The target is a bacterial transcriptional regulator of the ArsR family.

Target sequence: MDEVFKALADPSRRKLLDLLHENSGQTLASLCTHLDMTRQAVTKHLNLLENANLIATVWHGREKLHYLNPVPIHEIYERWISKYERHRLQALSDLKKHLETPSPEPHGKHEARQQSSASHPSGEPVEHPH

Starting nanobody, numbered sequentially along the chain: QVQLQESGGGLVQAGGSLRLSCAASGNIFRFNIMGWYRQAPGKEREFVASIIGGAGTIYADSVKGRFTISRDNAKNTVYLQMNSLKPEDTAVYYCAVGGNGVNIYGGNPDYWGQGTQVTVSS

Folding the sequences together gives this model.
């Protein structure tokens, strides 16, 4: 996890990932045409991305092709961003339920609050035993 | 240890279609490259198609436009949809997985399935 954040913390590495998203299966030479950097610098960035599992590589004949691997980014989304969106969606669901309640009296507010507060957080991240 | 099991092979007439499946089990989390190879009688095993990083695809020239590789991450299964089949497609089809830096033309994936026979009659 820490390697992924460190790899993403550089604008050039983020640009490399964007280039691979737009056009997958690129060579080092192709990627270099889009960057104001030396071939050696681009290679170091690609190695850091590969070590963080953010890109996948294959040899196709004599050419090494680079592909975006979105899995570590998706894991970040599932661990934190998804939890934040769940709370937002729950708040919207509670509001919708309140607005659809026909009673002019405030009794329905307690039921809506009860539903939103009754959940034990079952969305704690599952730790991978490795 | 990784286990790969192919299914969906069989006999089909030229112009027909088949869908191959490869179910993967075991410790495959580090394998970013999954693909299909085939071996016809008396010939060397050759590359067919690969899916890389869960999104990128590579096809052999002989199958481009006719075959489509895809992956179901929830089932950890790779599929090969084979359309417009020709007698030249007759072979044993193997599922394979590999890590970064594998040479797809060299046929050096880390693990192989048992193979499934595809026979295309004229």
């Amino acid at each position: 996890m820490d390697e992924v954040f460190k790899a993403l913390a550089d604008p050039s590495r983020r640009k490399l990932l964007d280039l691979l998203h737009e056009n997958s299966g690129q060579t080092l030479a192709s990627l270099c045409t889009h960057l104001d950097m030396t071939r050696q610098a681009v290679t170091k960035h690609l190695n850091l991305l590969e070590n963080a599992n953010l890109i996948a590589t294959v040899w196709h004949g004599r050419e090494k092709l680079h592909y975006l691997n979105p899995v570590p980014i998706h894991e970040i989304y599932e661990r934190w961003i998804s939890k934040y969106e769940r709370h937002r969606l729950q708040a919207l669901s509670d509001l919708k339920k309140h607005l659809e309640t026909p009673s002019p009296e405030p009794h329905g507010k307690h039921e809506a609050r009860q539903q939103s507060s009754a959940s034990h957080p079952s969305g704690e991240p599952v730790e991978h035993p490795h | 240890q990784v286990q790969l099991q192919e299914s969906g092979g069989g006999l089909v007439q030229a112009g027909g279609s088949l869908r191959l499946s490869c179910a993967a089990s075991g410790n495959i989390f580090r394998f970013n490259i999954m693909g299909w190879y085939r071996q016809a009688p008396g010939k060397e095993r050759e590359f067919v198609a690969s899916i890389i990083g869960g999104a990128g695809t590579i096809y052999a020239d002989s199958v481009k436009g006719r075959f489509t590789i895809s992956r179901d991450n929830a089932k950890n299964t790779v599929y090969l949809q084979m359309n417009s089949l020709k007698p030249e497609d007759t072979a044993v089809y193997y599922c394979a997985v590999g890590g970064n830096g594998v040479n797809i033309y060299g046929g050096n994936p880390d693990y192989w399935g048992q193979g499934t026979q595809v026979t295309v009659s004229s």

Every structure and outcome here comes from computation, and none has been measured in an experiment.

What happens with Ile52→Glu, in the binder's CDR2, where the isoleucine rests against the target's Val58 and Tyr67? Computed binding goes down sharply. No reliable complex emerges, probably because a charged group is a poor partner for this hydrophobic patch.

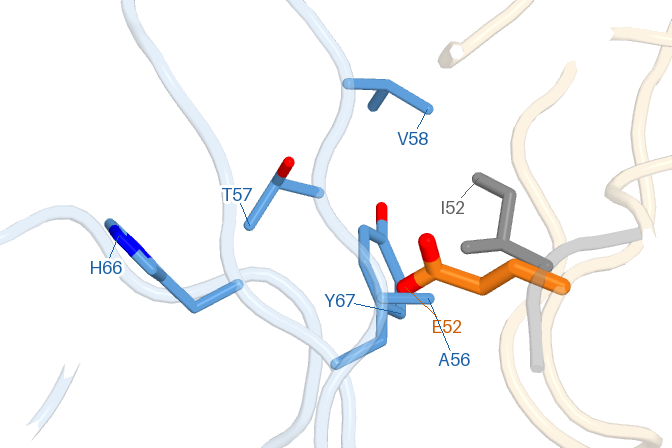
Ile52→Glu overlaid on the earlier pose near target Val58 and Tyr67, with the old side chain gray, the new one orange and target residues blue. Only one of the repeated predictions is pictured each time, with dashes for its possible hydrogen bonds; only those that persist from model to model count as bonds in the text.

How does the binder fare with Ile33→Tyr in CDR1 and Gly53→Trp in CDR2? The isoleucine contacts the target's Val58, while the glycine only grazes its Ala56 and Leu68 through Pro70. The pair is predicted to be tolerated, with no real gain, and is not kept. Tyr33 still meets Val58, and Trp53 lies against the target's Asn69, Pro70 and Val71. Added contact surface does not necessarily pay.

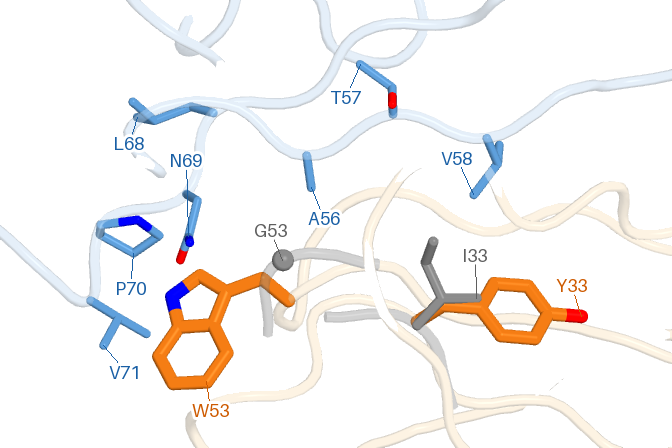
Ile33→Tyr and Gly53→Trp, with target Val58, Asn69, Pro70 and Val71.

What about Ile33→Val alone, at that same contact with the target's Val58? This design is predicted to bind better and becomes the running best. Valine keeps the contact, and the binder's Asn100 gains a hydrogen bond to the target's Glu50. Trimming one carbon may let the neighboring loops settle a little differently.

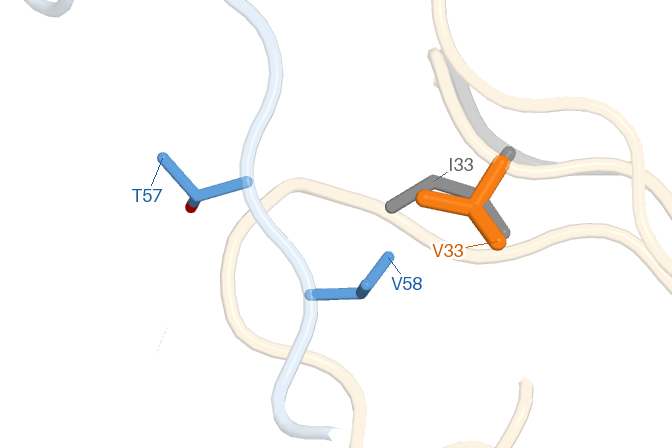
Ile33→Val beside target Thr57 and Val58.

What follows from Phe29→Tyr in CDR1 together with Gly53→Glu? The phenylalanine brushes the target's Asn53, and the glycine brushes its Ala56, Leu68 and Asn69. The calculation strongly disfavors the design, which has no dependable pose. Since tryptophan was accommodated at binder position 53, charge is a likelier problem there than size, though the tyrosine could also be responsible.

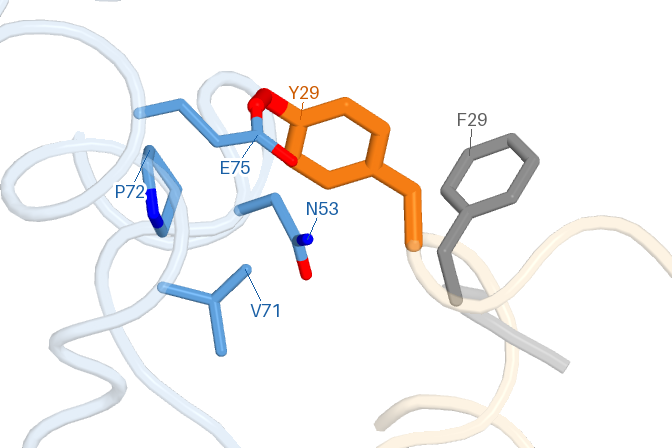
Phe29→Tyr near target Asn53, Val71, Pro72 and Glu75.

How does Gly106→Ser play out, at a CDR3 position with no steady contact to the target? Computed binding goes up, and the swap joins the running best. Serine makes no lasting contact either, so the interface offers no explanation. It may restrain the loop, as it allows fewer backbone shapes than glycine.

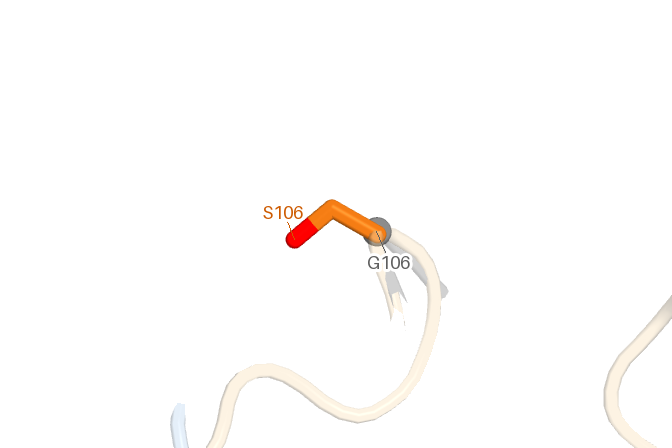
Gly106→Ser, with no target residue close enough to be drawn.

And Ile52→Lys, where the binder's isoleucine now sits against the target's Ala56, Val58 and Tyr67? The swap is predicted to be severely damaging, and the binder cannot be placed with confidence. With both charges disfavored, the likely need here is a nonpolar side chain.

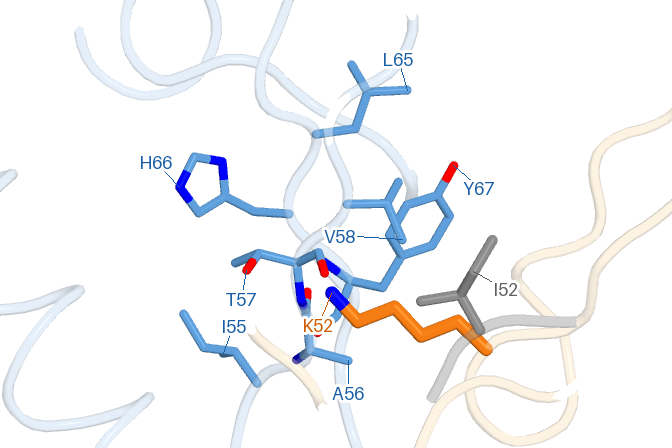
Ile52→Lys overlaid on the earlier pose near target Ala56, Val58 and Tyr67.

What comes of Asn32→Ser in CDR1 with Val102→Tyr in CDR3? The asparagine hydrogen-bonds to the target's Asn53 and Asn69 and leans on its Ala56, while the valine pairs backbone to backbone with its Trp59. The design is predicted to bind much worse. Tyr102 preserves the backbone bond, but Ser32 hardly reaches the asparagine's partners. That points toward the shortened side chain, although neither swap is tested alone.

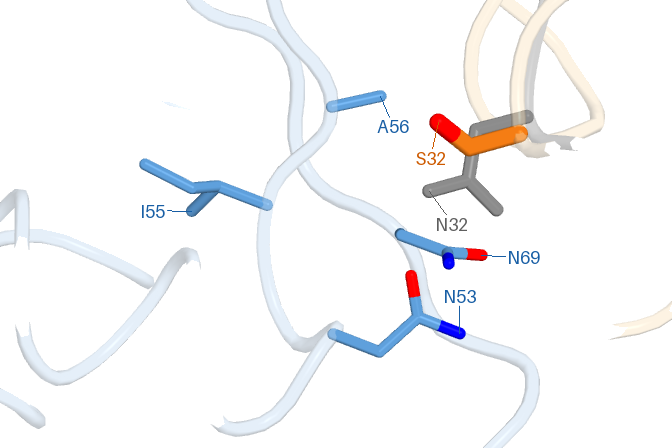
Asn32→Ser with target Asn53, Ala56 and Asn69.

What if Phe29→Ser is combined with Tyr105→Leu in CDR3? In the running best, the phenylalanine lies against the target's Val71 and Glu75, and the tyrosine both touches and hydrogen-bonds to its His60. The calculation favors the pair, and both swaps are carried forward. Leu105 keeps the contact with His60 without the hydrogen bond. The backbone of Ser29 bonds to the target's Asn53, and the binder's Gly54 gains a backbone bond with the target's Leu68. Shedding a ring may let these loops sit closer, but the credit cannot be divided between the swaps.

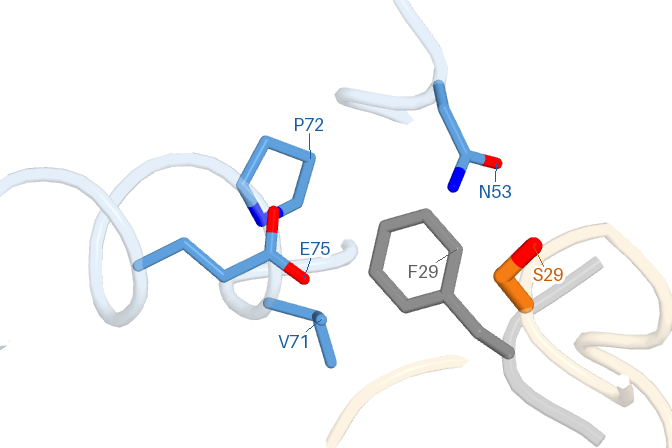
Phe29→Ser near target Asn53, Val71 and Glu75.

What does Asn100→Thr do in CDR3, where the asparagine nestles against the target's Glu50 and Ala56 and hydrogen-bonds to the backbone of its Thr57? Computed binding falls steeply, and no trustworthy pose remains. Threonine is polar too, but its short, branched side chain probably cannot reach where the amide does.

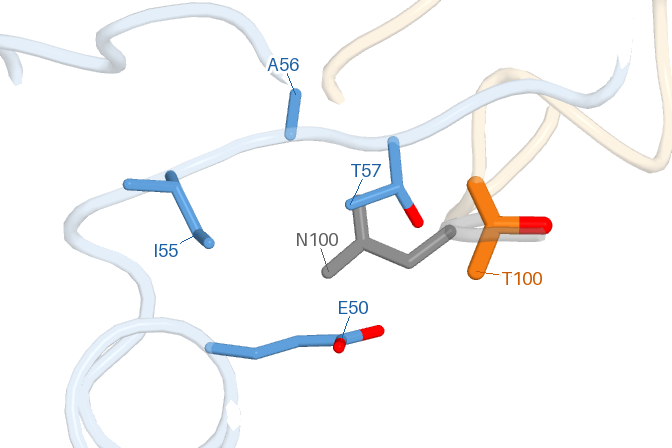
Asn100→Thr overlaid on the earlier pose near target Glu50, Ala56 and Thr57.

Where do Asn32→Val and the CDR3 swap Gly99→Glu lead? The asparagine still bridges the target's Asn53 and Asn69, and the glycine just skims its Thr57. Together they are predicted to be highly damaging, leaving the complex unresolved. Valine has no side-chain group to form those hydrogen bonds, and glutamate adds bulk and charge to the loop, so either could be the cause.

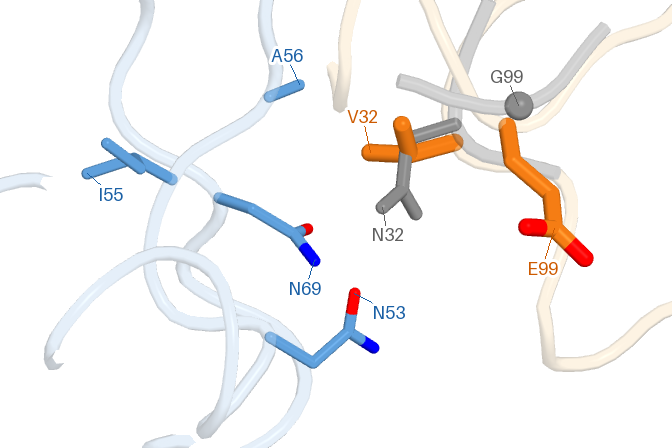
Asn32→Val and Gly99→Glu overlaid on the earlier pose, with target Asn53, Ala56 and Asn69.

How about Ile58→Asn in CDR2 alongside Asn103→Thr in CDR3? The binder's isoleucine lightly touches the target's Val58, His60, Leu65 and Tyr67, and the asparagine rests on its Trp59. The design is heavily disfavored by the calculation, with no credible arrangement of the chains. A polar group beside that largely hydrophobic surface may be costly, but the threonine's share is unknown.

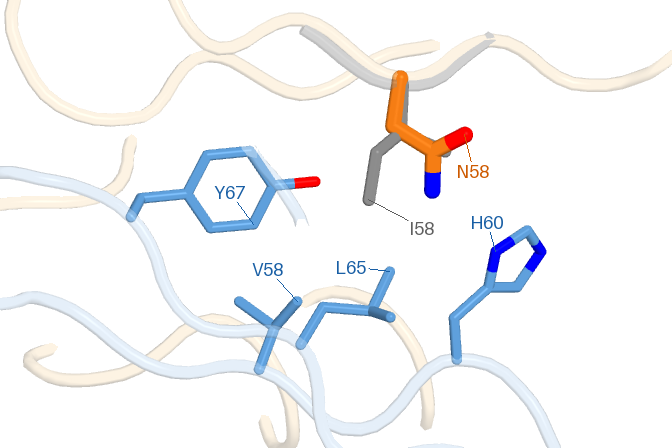
Ile58→Asn overlaid on the earlier pose near target Val58, His60, Leu65 and Tyr67.

What is the effect of Ile104→Tyr in CDR3? This isoleucine fits against the target's Val58 and His60 and forms a backbone hydrogen bond with its Trp59. The design is predicted to bind far worse. Tyrosine only grazes Val58 and Trp59, and the backbone bond is gone, suggesting that the ring is too large to let the main chains meet.

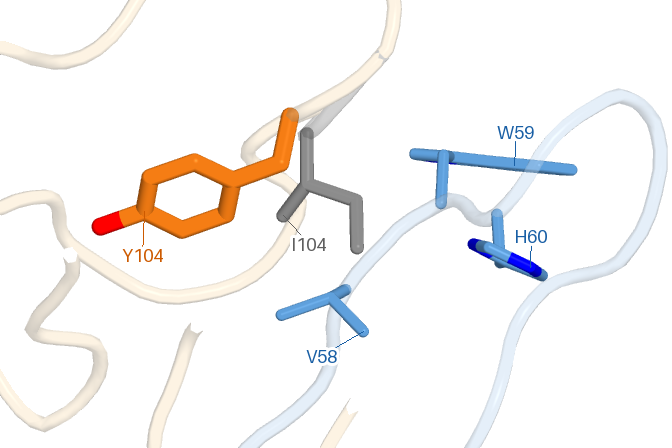
Ile104→Tyr with target Val58, Trp59 and His60.

What about Asn100→Gly, at the binder's contact with the target's Glu50, Ala56 and Thr57? Computed binding drops a long way. Glycine scarcely meets Glu50 and Thr57, and the losses spread: the binder's Arg30, Asn32 and Gly54 give up their interactions with the target's Asn53, Asn69 and Leu68, respectively. The asparagine seems to help seat the other loops as well as its own.

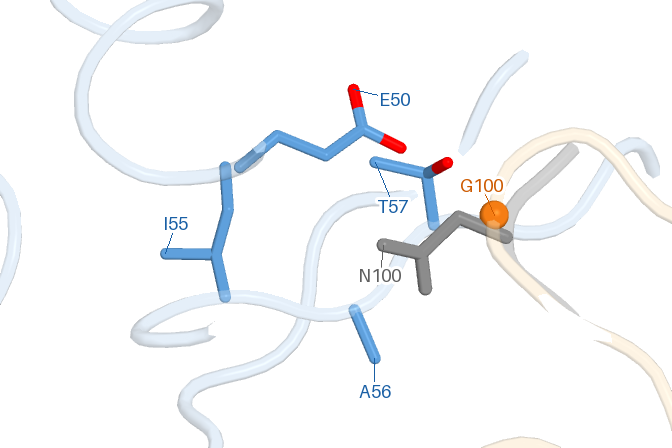
Asn100→Gly with target Glu50, Ala56 and Thr57.

How does Gly99→Asn fare by itself, where the binder's glycine makes only a glancing contact with the target's Thr57? It is predicted to be very damaging, and no convincing pose is found. So faint a contact cannot explain this. The loop may need glycine's small size or backbone freedom, which would also fit the earlier design containing Glu99.

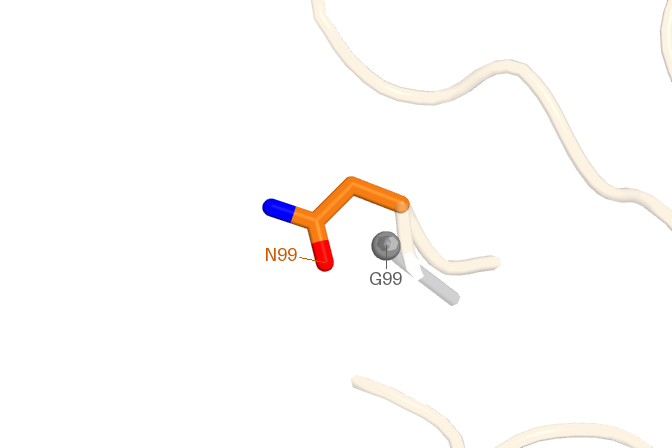
Gly99→Asn overlaid on the earlier pose, with no target residue close enough to be drawn.

What results from Ser29→Asp with Asn100→Val? The serine's backbone bonds to the target's Asn53, and the asparagine engages its Glu50, Ala56 and Thr57. The calculation disfavors this design by a wide margin. Asp29 only brushes Asn53, and Val100 retains just the Glu50 contact. The binder's Asn103 gains a bond to the backbone of the target's Gly61, but Arg30, Asn32 and Gly54 lose the same interactions as with Gly100. That echo implicates position 100, without clearing the aspartate.

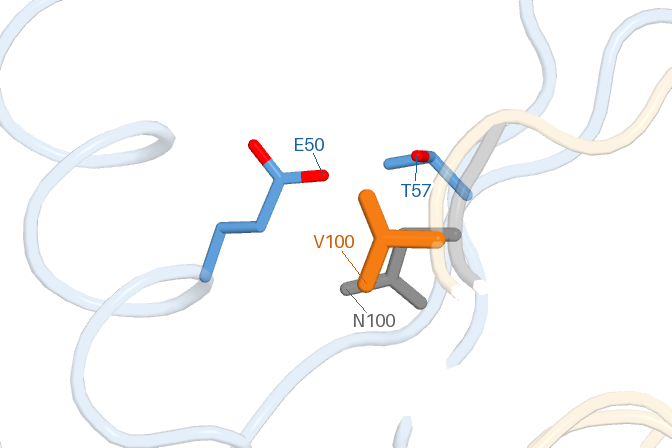
Asn100→Val near target Glu50 and Thr57, with the old binder overlaid on the new pose.

What happens with Gly101→Asp in CDR3, where the glycine's backbone hydrogen-bonds to the target's Thr57, including its main chain? The design is predicted to bind much worse and has no well-defined pose. Such close pairing probably leaves little room for a side chain, especially a charged one.

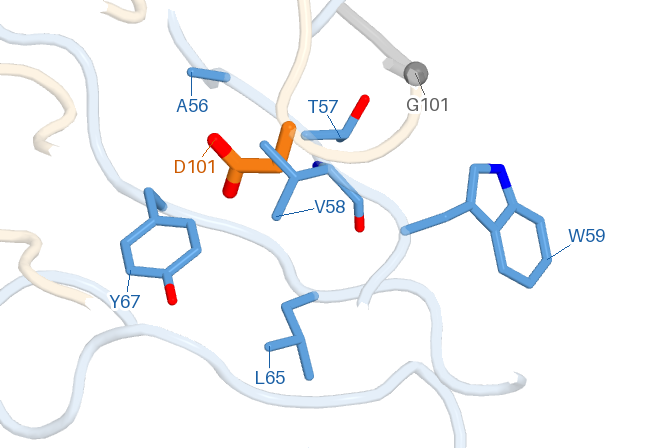
Gly101→Asp overlaid on the earlier pose near target Thr57, Val58 and Trp59.

And Ile104→Thr, where the binder meets the target's Val58, Trp59 and His60? Computed binding is essentially unchanged, so the running best keeps isoleucine. Threonine holds the Val58 contact and the backbone pairing, and adds hydrogen bonds to His60 and the backbone of Trp59. The binder's Ile58 also settles against His60. Set beside tyrosine, this suggests that a compact, branched shape matters more here than polarity.

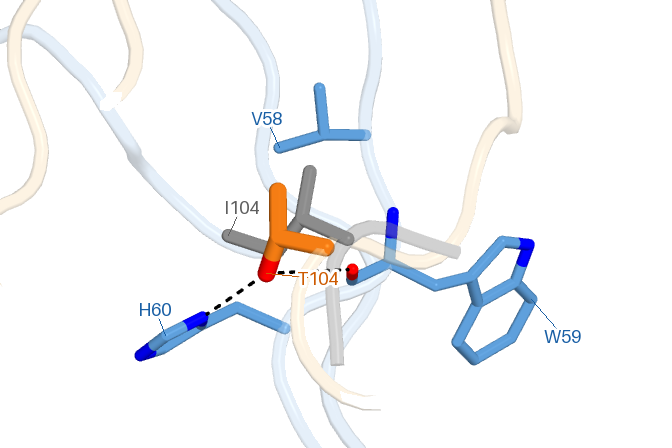
Ile104→Thr with target Val58, Trp59 and His60.

What do Asn103→Asp and Leu105→Asp do together, where the binder's asparagine rests on the target's Trp59 and its leucine on His60? The pair is predicted to be advantageous, and both swaps are kept. Asp103 stays on Trp59, while Asp105 touches His60 and hydrogen-bonds to it and to the backbone of the target's Gly61. The binder's Ile58 closes in on His60 too. A carboxylate is a plausible partner for histidine and a backbone amide, though neither swap is isolated.

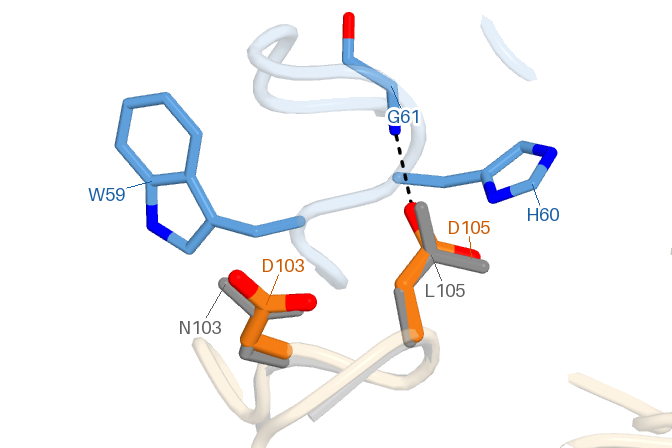
Asn103→Asp and Leu105→Asp with target Trp59, His60 and Gly61.

This design is the best overall and is predicted to bind far better than the starting nanobody, with a confidently modelled interface. It carries Phe29→Ser, Ile33→Val, Asn103→Asp, Tyr105→Asp (by way of leucine) and Gly106→Ser.

Final sequence: QVQLQESGGGLVQAGGSLRLSCAASGNISRFNVMGWYRQAPGKEREFVASIIGGAGTIYADSVKGRFTISRDNAKNTVYLQMNSLKPEDTAVYYCAVGGNGVDIDSGNPDYWGQGTQVTVSS

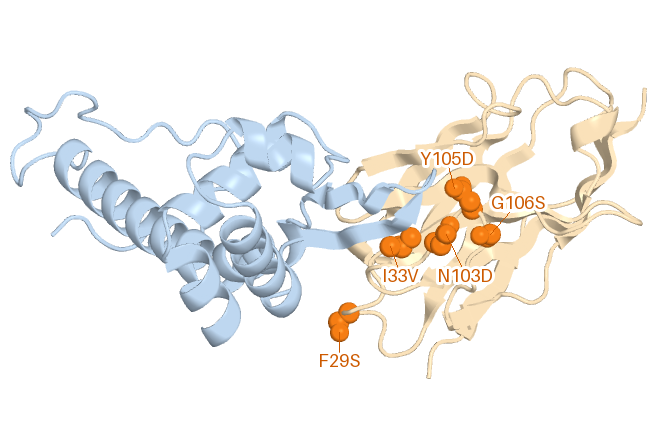
The whole final complex, with the target pale blue, the binder pale orange and side chains that differ from the start as orange spheres.

The predictions favor a binder whose CDR3 runs along the target's strand from Thr57 to His60, held by backbone hydrogen bonds from binder positions 101, 102 and 104. They favor glycine at 99 and 101, a compact isoleucine or threonine at 104, and asparagine at 100 to engage the target's Glu50, Ala56 and Thr57. The hydrophobic patch around the target's Val58 and Tyr67 is best met by nonpolar side chains, here the binder's Ile52 and Val33.

Around that core, the favored design uses the binder's Asn32 to bridge the target's Asn53 and Asn69, Ser29 beside Asn53, and aspartates at 103 and 105 facing the target's Trp59 through Gly61, although these preferences rest on paired swaps. Serine is favored at binder position 106 without steady target contact. The predictions argue against charge at 52, a large ring at 104, added side chains at 99 or 101, and giving up the amide at 100.